A minibinder against a MerR family regulator, trial by trial

The starting design is a 64-residue minibinder with four helices, set against a MerR family transcriptional regulator from Actinomycetes. The structures and outcomes here all come from computer predictions of the interface, with nothing measured.

Target: MTYRALMPGYGTETARAVMRAVHAEDIALALTLVNAGHAALHDQRLSLQAAGEALETVAGQTPDPSAPSRPGPLRIGEVAARIGVRTSALRVWESAGLLRPRRDRGTGYRVYGPSDIRDARMIDLLRQVRYPLPQIWPVLEGLRRTGSSEALRTVIARRQEGLAQRAAAMLEGSCRLHHYLTENRSAEDR

Starting design: DSEKAEEAAELLADFLDNFDDDDYEKFEFIKRMLKKLSPDQLEEFKKQFSKNFGNYSPFFKFLQ

Computed backbone of the complex, before any changes:
Amino acid sequence: MTYRALMPGYGTETARAVMRAVHAEDIALALTLVNAGHAALHDQRLSLQAAGEALETVAGQTPDPSAPSRPGPLRIGEVAARIGVRTSALRVWESAGLLRPRRDRGTGYRVYGPSDIRDARMIDLLRQVRYPLPQIWPVLEGLRRTGSSEALRTVIARRQEGLAQRAAAMLEGSCRLHHYLTENRSAEDR
Amino acid sequence: DSEKAEEAAELLADFLDNFDDDDYEKFEFIKRMLKKLSPDQLEEFKKQFSKNFGNYSPFFKFLQ
Repeated sequence: MTYRALMPGYGTETARAVMRAVHAEDIALALTLVNAGHAALHDQRLSLQAAGEALETVAGQTPDPSAPSRPGPLRIGEVAARIGVRTSALRVWESAGLLRPRRDRGTGYRVYGPSDIRDARMIDLLRQVRYPLPQIWPVLEGLRRTGSSEALRTVIARRQEGLAQRAAAMLEGSCRLHHYLTENRSAEDR
Repeated sequence: DSEKAEEAAELLADFLDNFDDDDYEKFEFIKRMLKKLSPDQLEEFKKQFSKNFGNYSPFFKFLQ
């Protein structure tokens, strides 16, 4: 009963570990596991907020005339260094259909234009907050077709709502755990 | 037999969702495994994958 109340908020693995600790009368460990779950959720919320702000900046960025905003086309190593990812990640994103850099006709090397670099930055930010690669495509498609970040805002808002729902589930689970612990303490006091 | 294909698609989708982007060779290996599916299995995989993760049809263009 209490295990089932813990699952929606804390997940199966954590809920099992909490109940094992409770049944072993290790309440300190049980509380530590509960606290770790809440801390992890809070970290996810902060990371999503920061990524959302960064994504809006990247999507809405206007070229700065005072900065070097005239790159020649960049090669994969230069893009990787600029974004802070490995070249293998860029190759995965291309292989997954998220990026389509041109190929130089003379050398066959990948050539990244400004829109490719923006898209790569957006992919990196979404991956940092654990968006699966398949869910990133609609965001990029929307931005490419319309210039609008509406799809991006919708995706971020839906994830924020999911985190809020999980927080509520954690509260319900913690309430049921507390009730269970209170009943068991009363029985032991006989 | 669509129940077995559905299970395989869910397992592969979960794997693709959680894999390390820096491992290009592993990603290419998974794509080669997907190319070995029968046409019926591949269509079921695409259906289950899209159901779980949205429309990803550009991804499957590279499987052909």

The binder's F19, Y24, F27, F59 and F62 cover a target helix bearing V92, S95 and A96, while its F49, F53, Y56 and P58 rest on a neighboring patch of P132, L133, P134 and W137. Among the polar contacts, binder D21 and D22 form salt bridges with target R127 and R86, and binder E28 and K31 hydrogen-bond to target S95. Each trial changes the baseline, the best design so far, and every change names a binder residue.

Trial 1 makes Y56F and F62K, and predicted affinity rises. Without its hydroxyl, residue 56 gives up a hydrogen bond to the target's A96 backbone and a contact with W137, but stays against the nonpolar L133 and P134. Residue 62 shifts from target A96 and G97 to S95 and G97, and binder F19 loses touch with L133. These contacts offer no clear reason for the gain. Both changes enter the baseline.

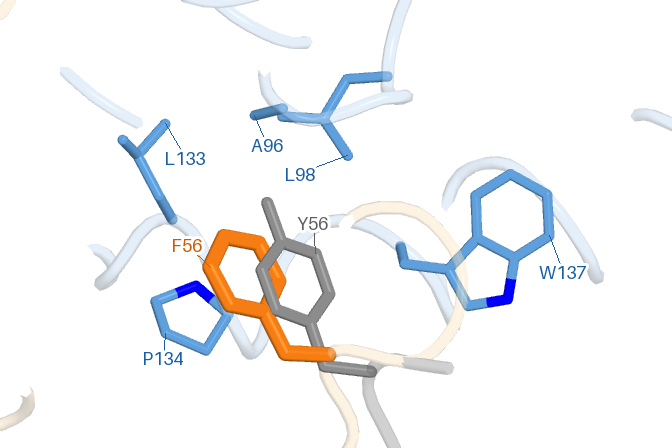
Y56F near target A96, L133, P134 and W137, with the old side chain gray, the new one orange and target residues blue. These views use one predicted model apiece and draw its polar contacts as dashes; the description keeps to bonds found in a majority of the models.

Trial 2 combines D23L, F59H and K62Q, for a large predicted loss. In the baseline, D23 only grazes target V92, K62 lies along S95 and G97, and F59 sits on A96 with a backbone-to-backbone hydrogen bond. The variant cannot be placed reliably, so its contacts are unknown. A polar histidine may be a poor cover for alanine's methyl group.

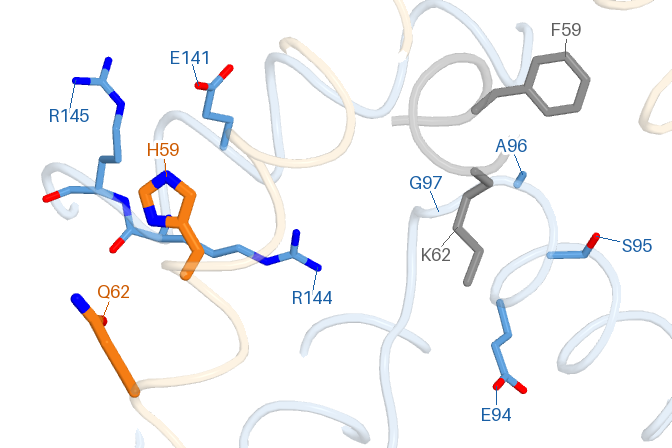
K62Q and F59H overlaid on the baseline pose, near target S95, A96 and G97.

Trial 3, with D21Y, D22E and P58D, scores far below the baseline. The binding position becomes uncertain. Tyrosine cannot reproduce the salt bridge from D21 to target R127, and glutamate lengthens the side chain beside R86. Aspartate puts a charge where P58 meets target G97 and W137. Any of these could contribute.

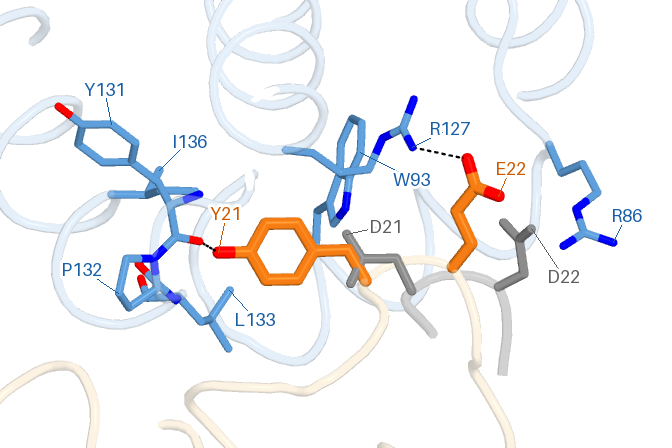
D21Y and D22E near target R86, W93 and R127.

Trial 4 brings F19A, D22E and E25D, and predicted binding is much weaker. No dependable pose emerges. Alanine removes the ring that covered target V92, perhaps leaving a gap. D22E keeps its charge near R86, and E25 had no lasting target contact to lose.

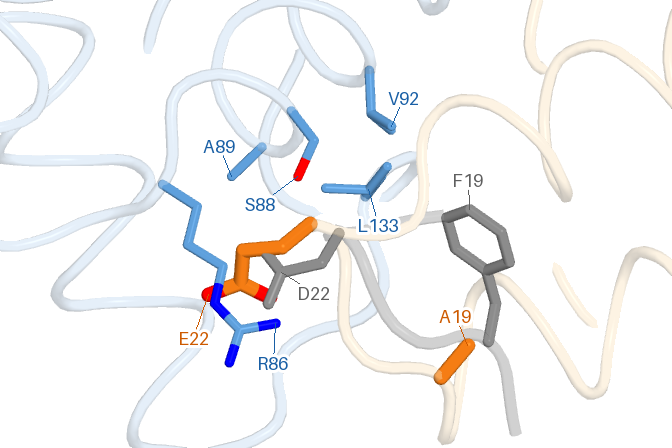
D22E and F19A near target R86, S88 and V92.

Trial 5 pairs Y24F with F59L, and predicted affinity falls. Y24 lies against target R91 and V92, and F59 against A96. Both replacements are nonpolar, yet the model cannot settle on a pose. The loss could reflect the missing hydroxyl at 24 or the missing flat ring at 59.

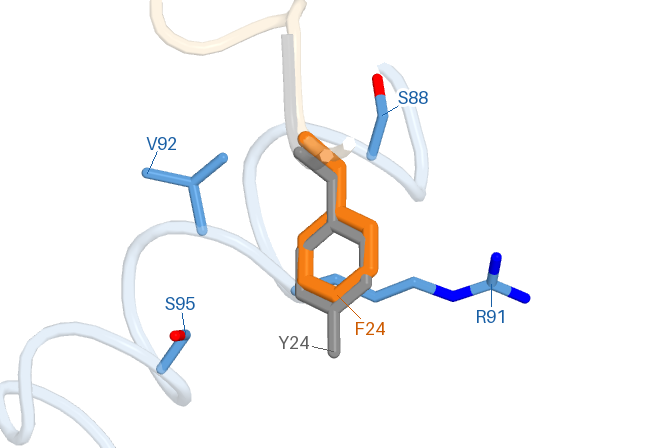
Y24F near target S88, R91, V92 and S95.

In trial 6, F27L, K31H and F49R are expected to hurt badly. F27 spans target V92, S95 and A96, and leucine offers less surface. Histidine lacks the reach K31 uses to hydrogen-bond with S95, and arginine brings a charge to where F49 meets P134. With the new pose uncertain, these remain possible explanations.

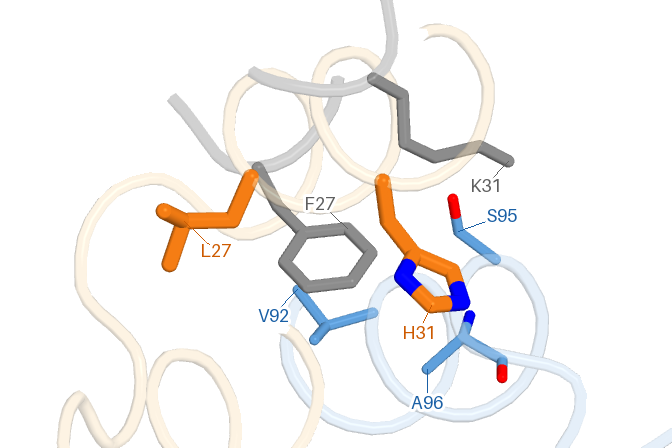
F27L and K31H overlaid on the baseline pose, near target V92, S95 and A96.

Trial 7 makes D23L, Y24N and K62Y, and scores well below the baseline. The prediction gives no trustworthy placement. D23 makes only glancing contact, and K62 occupies a spot that held a ring in the starting design. That leaves suspicion on the small, polar asparagine, which probably cannot cover target R91 and V92 as Y24 does.

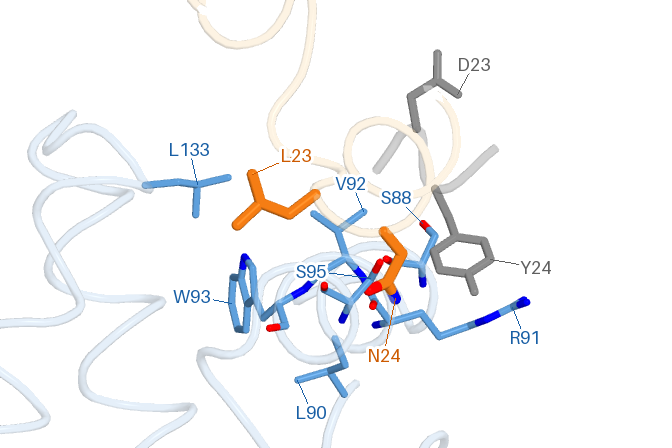
Y24N and D23L overlaid on the baseline pose, near target R91 and V92.

Trial 8 introduces D22W, E28F and P58L, and predicted affinity drops sharply. The variant's position is unresolved. Tryptophan removes the negative charge next to target R86, and phenylalanine cannot make E28's hydrogen bond to S95. Leucine replaces a compact proline against G97 and W137, possibly disturbing the start of the binder's fourth helix too.

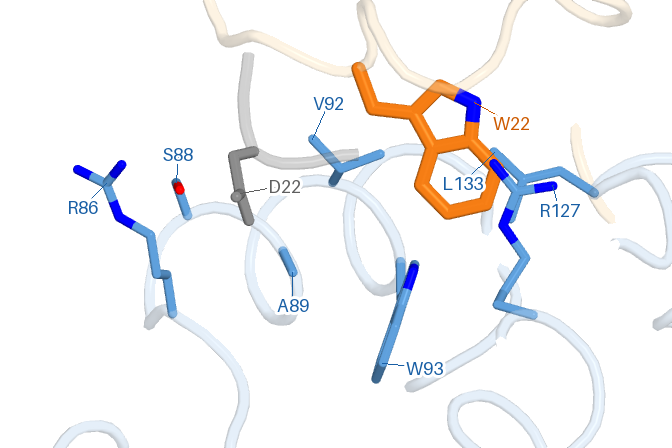
D22W overlaid on the baseline pose, near target R86, S88 and A89.

Trial 9 tries E28R and F56L, with a steep predicted loss. Arginine reverses the charge beside target S95, next to the binder's already positive K31. Leucine may cover target L133 and P134 less fully than F56. There is no reliable pose to check either idea against.

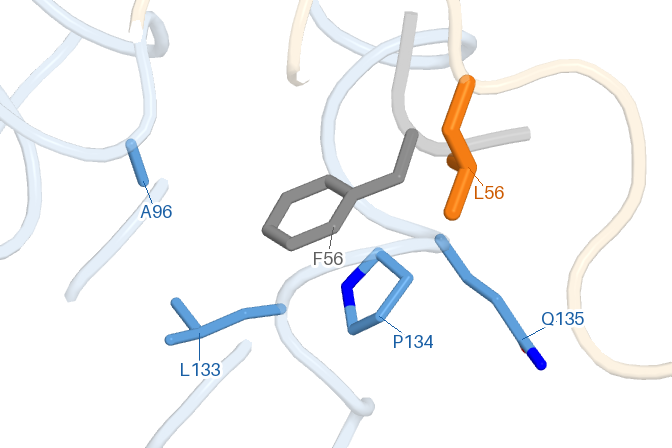
F56L overlaid on the baseline pose, near target A96, L133 and P134.

With L16W and F59M in trial 10, predicted binding is far weaker. The binder again lacks a well-defined position. Tryptophan may be too bulky where L16 touches target P134, while flexible methionine may fit A96 less well than the rigid ring of F59.

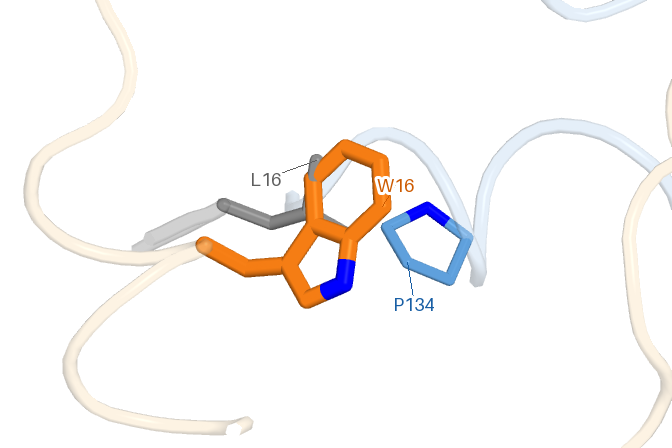
L16W overlaid on the baseline pose, near target P134.

Trial 11 combines L16F, D17E and F19L, and scores above the baseline. F16 keeps the contact with target P134 and extends to L133. Residue 19 leaves V92 for R127 and R130, whose side chains have nonpolar stretches that can suit leucine. Residue 17 has no stable contact before or after.

Elsewhere, binder F15 takes over at target V92, D22 regains its salt bridge to R86, and Y24 reaches S88. The gain may come from this wider rearrangement, and no single change can claim it. All three are carried forward.

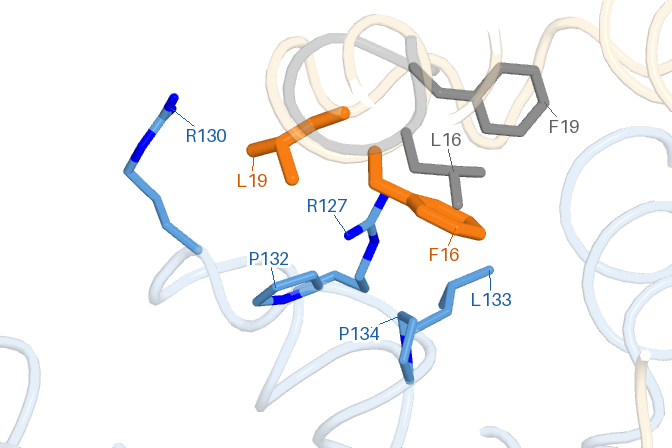
F19L and L16F near target R127, R130, L133 and P134, with the previous binder overlaid on the new pose.

Trial 12 makes D1S, Y24F and S57K, for a large predicted gain. F24 touches the same target S88, R91 and V92 as the tyrosine did, so the hydroxyl appears dispensable. Residue 1 stays clear of the target, and residue 57 loses a faint contact with W137. The contacts do not explain so large a gain.

All three changes join the baseline. Y24F also appeared in trial 5, which now casts suspicion on F59L there, although the surrounding sequence differs.

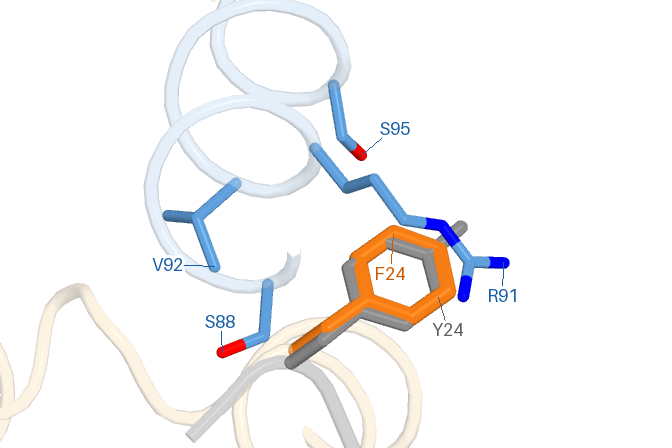
Y24F near target S88, R91, V92 and S95.

Trial 13 pairs K31L with Q41E, and predicted affinity falls a long way. The pose becomes unreliable. K31 hydrogen-bonds to both the side chain and backbone of target S95, which leucine's side chain cannot do. Since Q41 has no consistent target contact, K31L is the likelier cause.

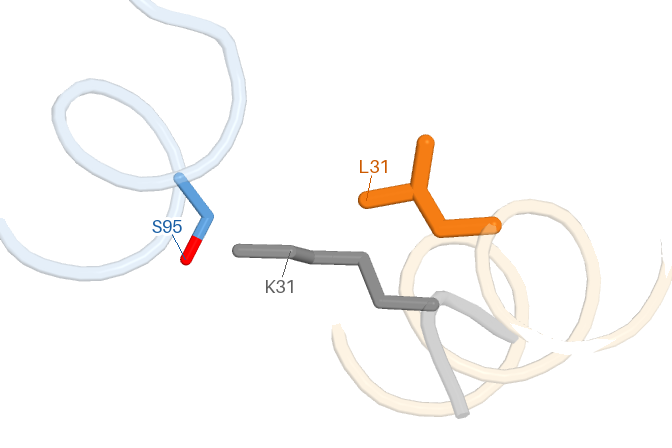
K31L near target S95.

In trial 14, D21F and F27R score far below the baseline. The model cannot place this variant with confidence. The pair removes the charge that partners target R127 and puts a charge on the largely nonpolar surface of V92, S95 and A96, so both sites plausibly suffer.

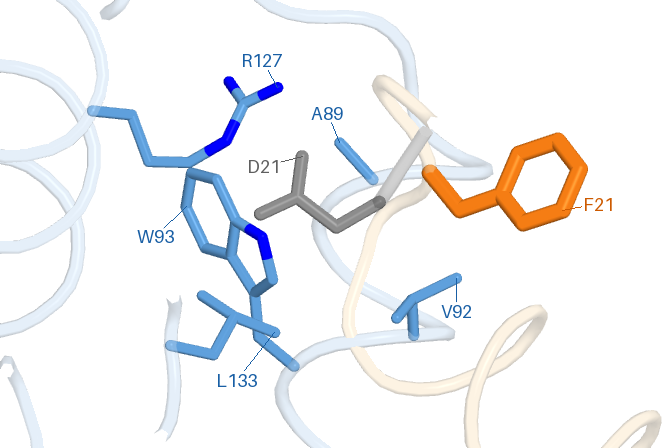
D21F overlaid on the baseline pose, near target W93 and R127.

Trial 15 brings L19V, D21L and F56Y, which are expected to hurt considerably. No clear pose results. Valine shortens the side chain that meets target R130, and leucine removes the R127 salt bridge. Tyrosine returns a hydroxyl to a ring now nestled among target L98, L133, P134 and W137, though the starting design accommodated it.

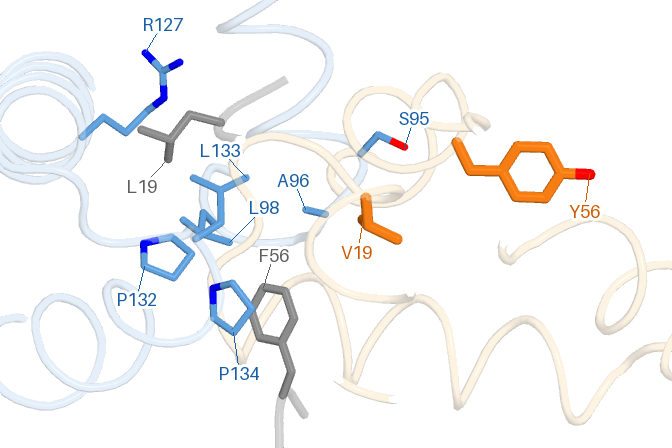
F56Y and L19V overlaid on the baseline pose, near target L98, R127, L133 and P134.

Trial 16 makes D21W and F59Q, and predicted binding is much weaker. A bulky neutral ring replaces the partner of target R127, and a polar amide replaces the ring on A96. Glutamine could still make the backbone hydrogen bond, so any harm at 59 probably lies in side-chain fit, but the pose is too uncertain to tell.

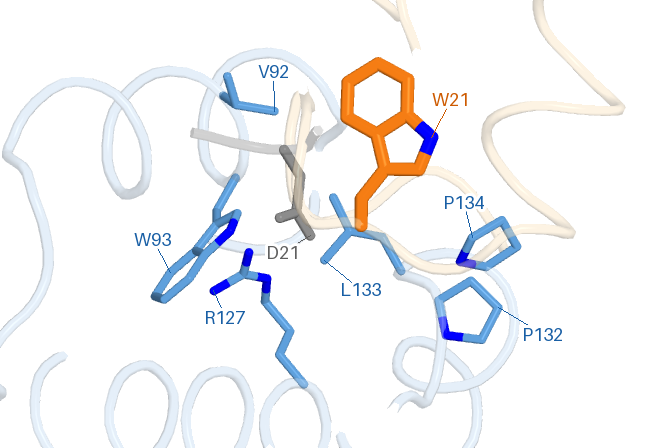
D21W overlaid on the baseline pose, near target W93 and R127.

Trial 17, with E17N, D21H and D22E, gives a large predicted loss. None of the new residues holds on to the target. Gone are the salt bridge from 21 to R127, the contacts from 22 to S88 and A89, and a light touch from 17 to R130. Farther off, binder K31 loses a hydrogen bond to S95 and F59 its packing against A96, suggesting that the aspartate loop helps position the whole binder.

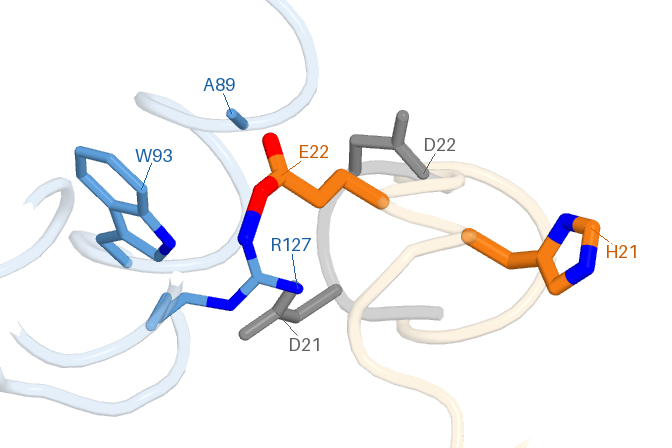
D21H and D22E near target A89, W93 and R127, with the previous binder overlaid on the new pose.

Trial 18 combines F16L, D21N and F24N, and predicted affinity falls steeply. Its placement is doubtful. Asparagine at 21 keeps aspartate's shape but lacks the charge for target R127. The other changes remove the rings from target L133 and P134 and from S88, R91 and V92, so the loss cannot be assigned to charge alone.

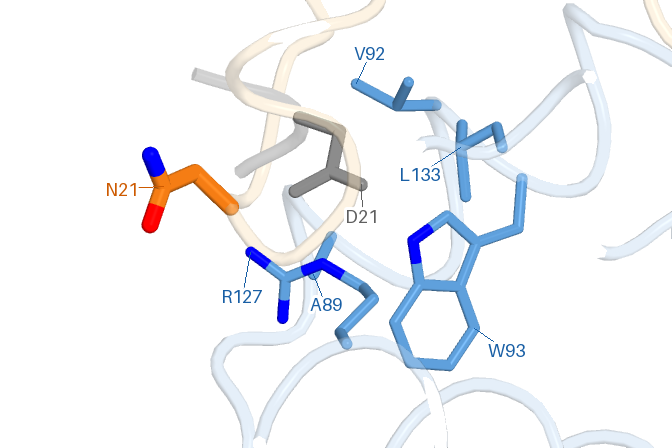
D21N overlaid on the baseline pose, near target W93 and R127.

The best design overall comes from trial 12 and carries D1S, L16F, D17E, F19L, Y24F, Y56F, S57K and F62K. It scores far above the start and has a confidently predicted interface, though whether it really binds is unknown.

Final design: SSEKAEEAAELLADFFENLDDDDFEKFEFIKRMLKKLSPDQLEEFKKQFSKNFGNFKPFFKKLQ

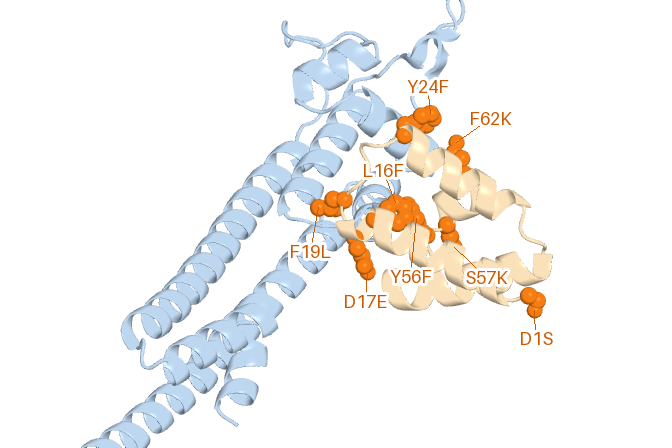
The final complex, with the target pale blue, the binder pale orange and side chains that differ from the start as orange spheres.

The predictions favor a binder that covers both nonpolar patches with phenylalanines. Binder positions 15, 24, 27 and 59 lie along target V92 through A96, while 16, 49, 53 and 56 gather around P134. Leucine at 19 meets target R130, proline at 58 meets W137, and lysine at 62 rests by G97. The favored polar partners are aspartate at 21 for target R127, aspartate at 22 beside S88 and A89, and glutamate at 28 and lysine at 31 for S95.

Because changes always came in groups, the lessons for single positions are inferences. Still, every variant that replaces D21, D22 or F59 scores below its baseline. The predictions argue against removing the charge at 21, lengthening 22, giving up the hydrogen bonds to target S95, or trading the rings at 24, 27, 49, 56 and 59 for smaller or charged side chains.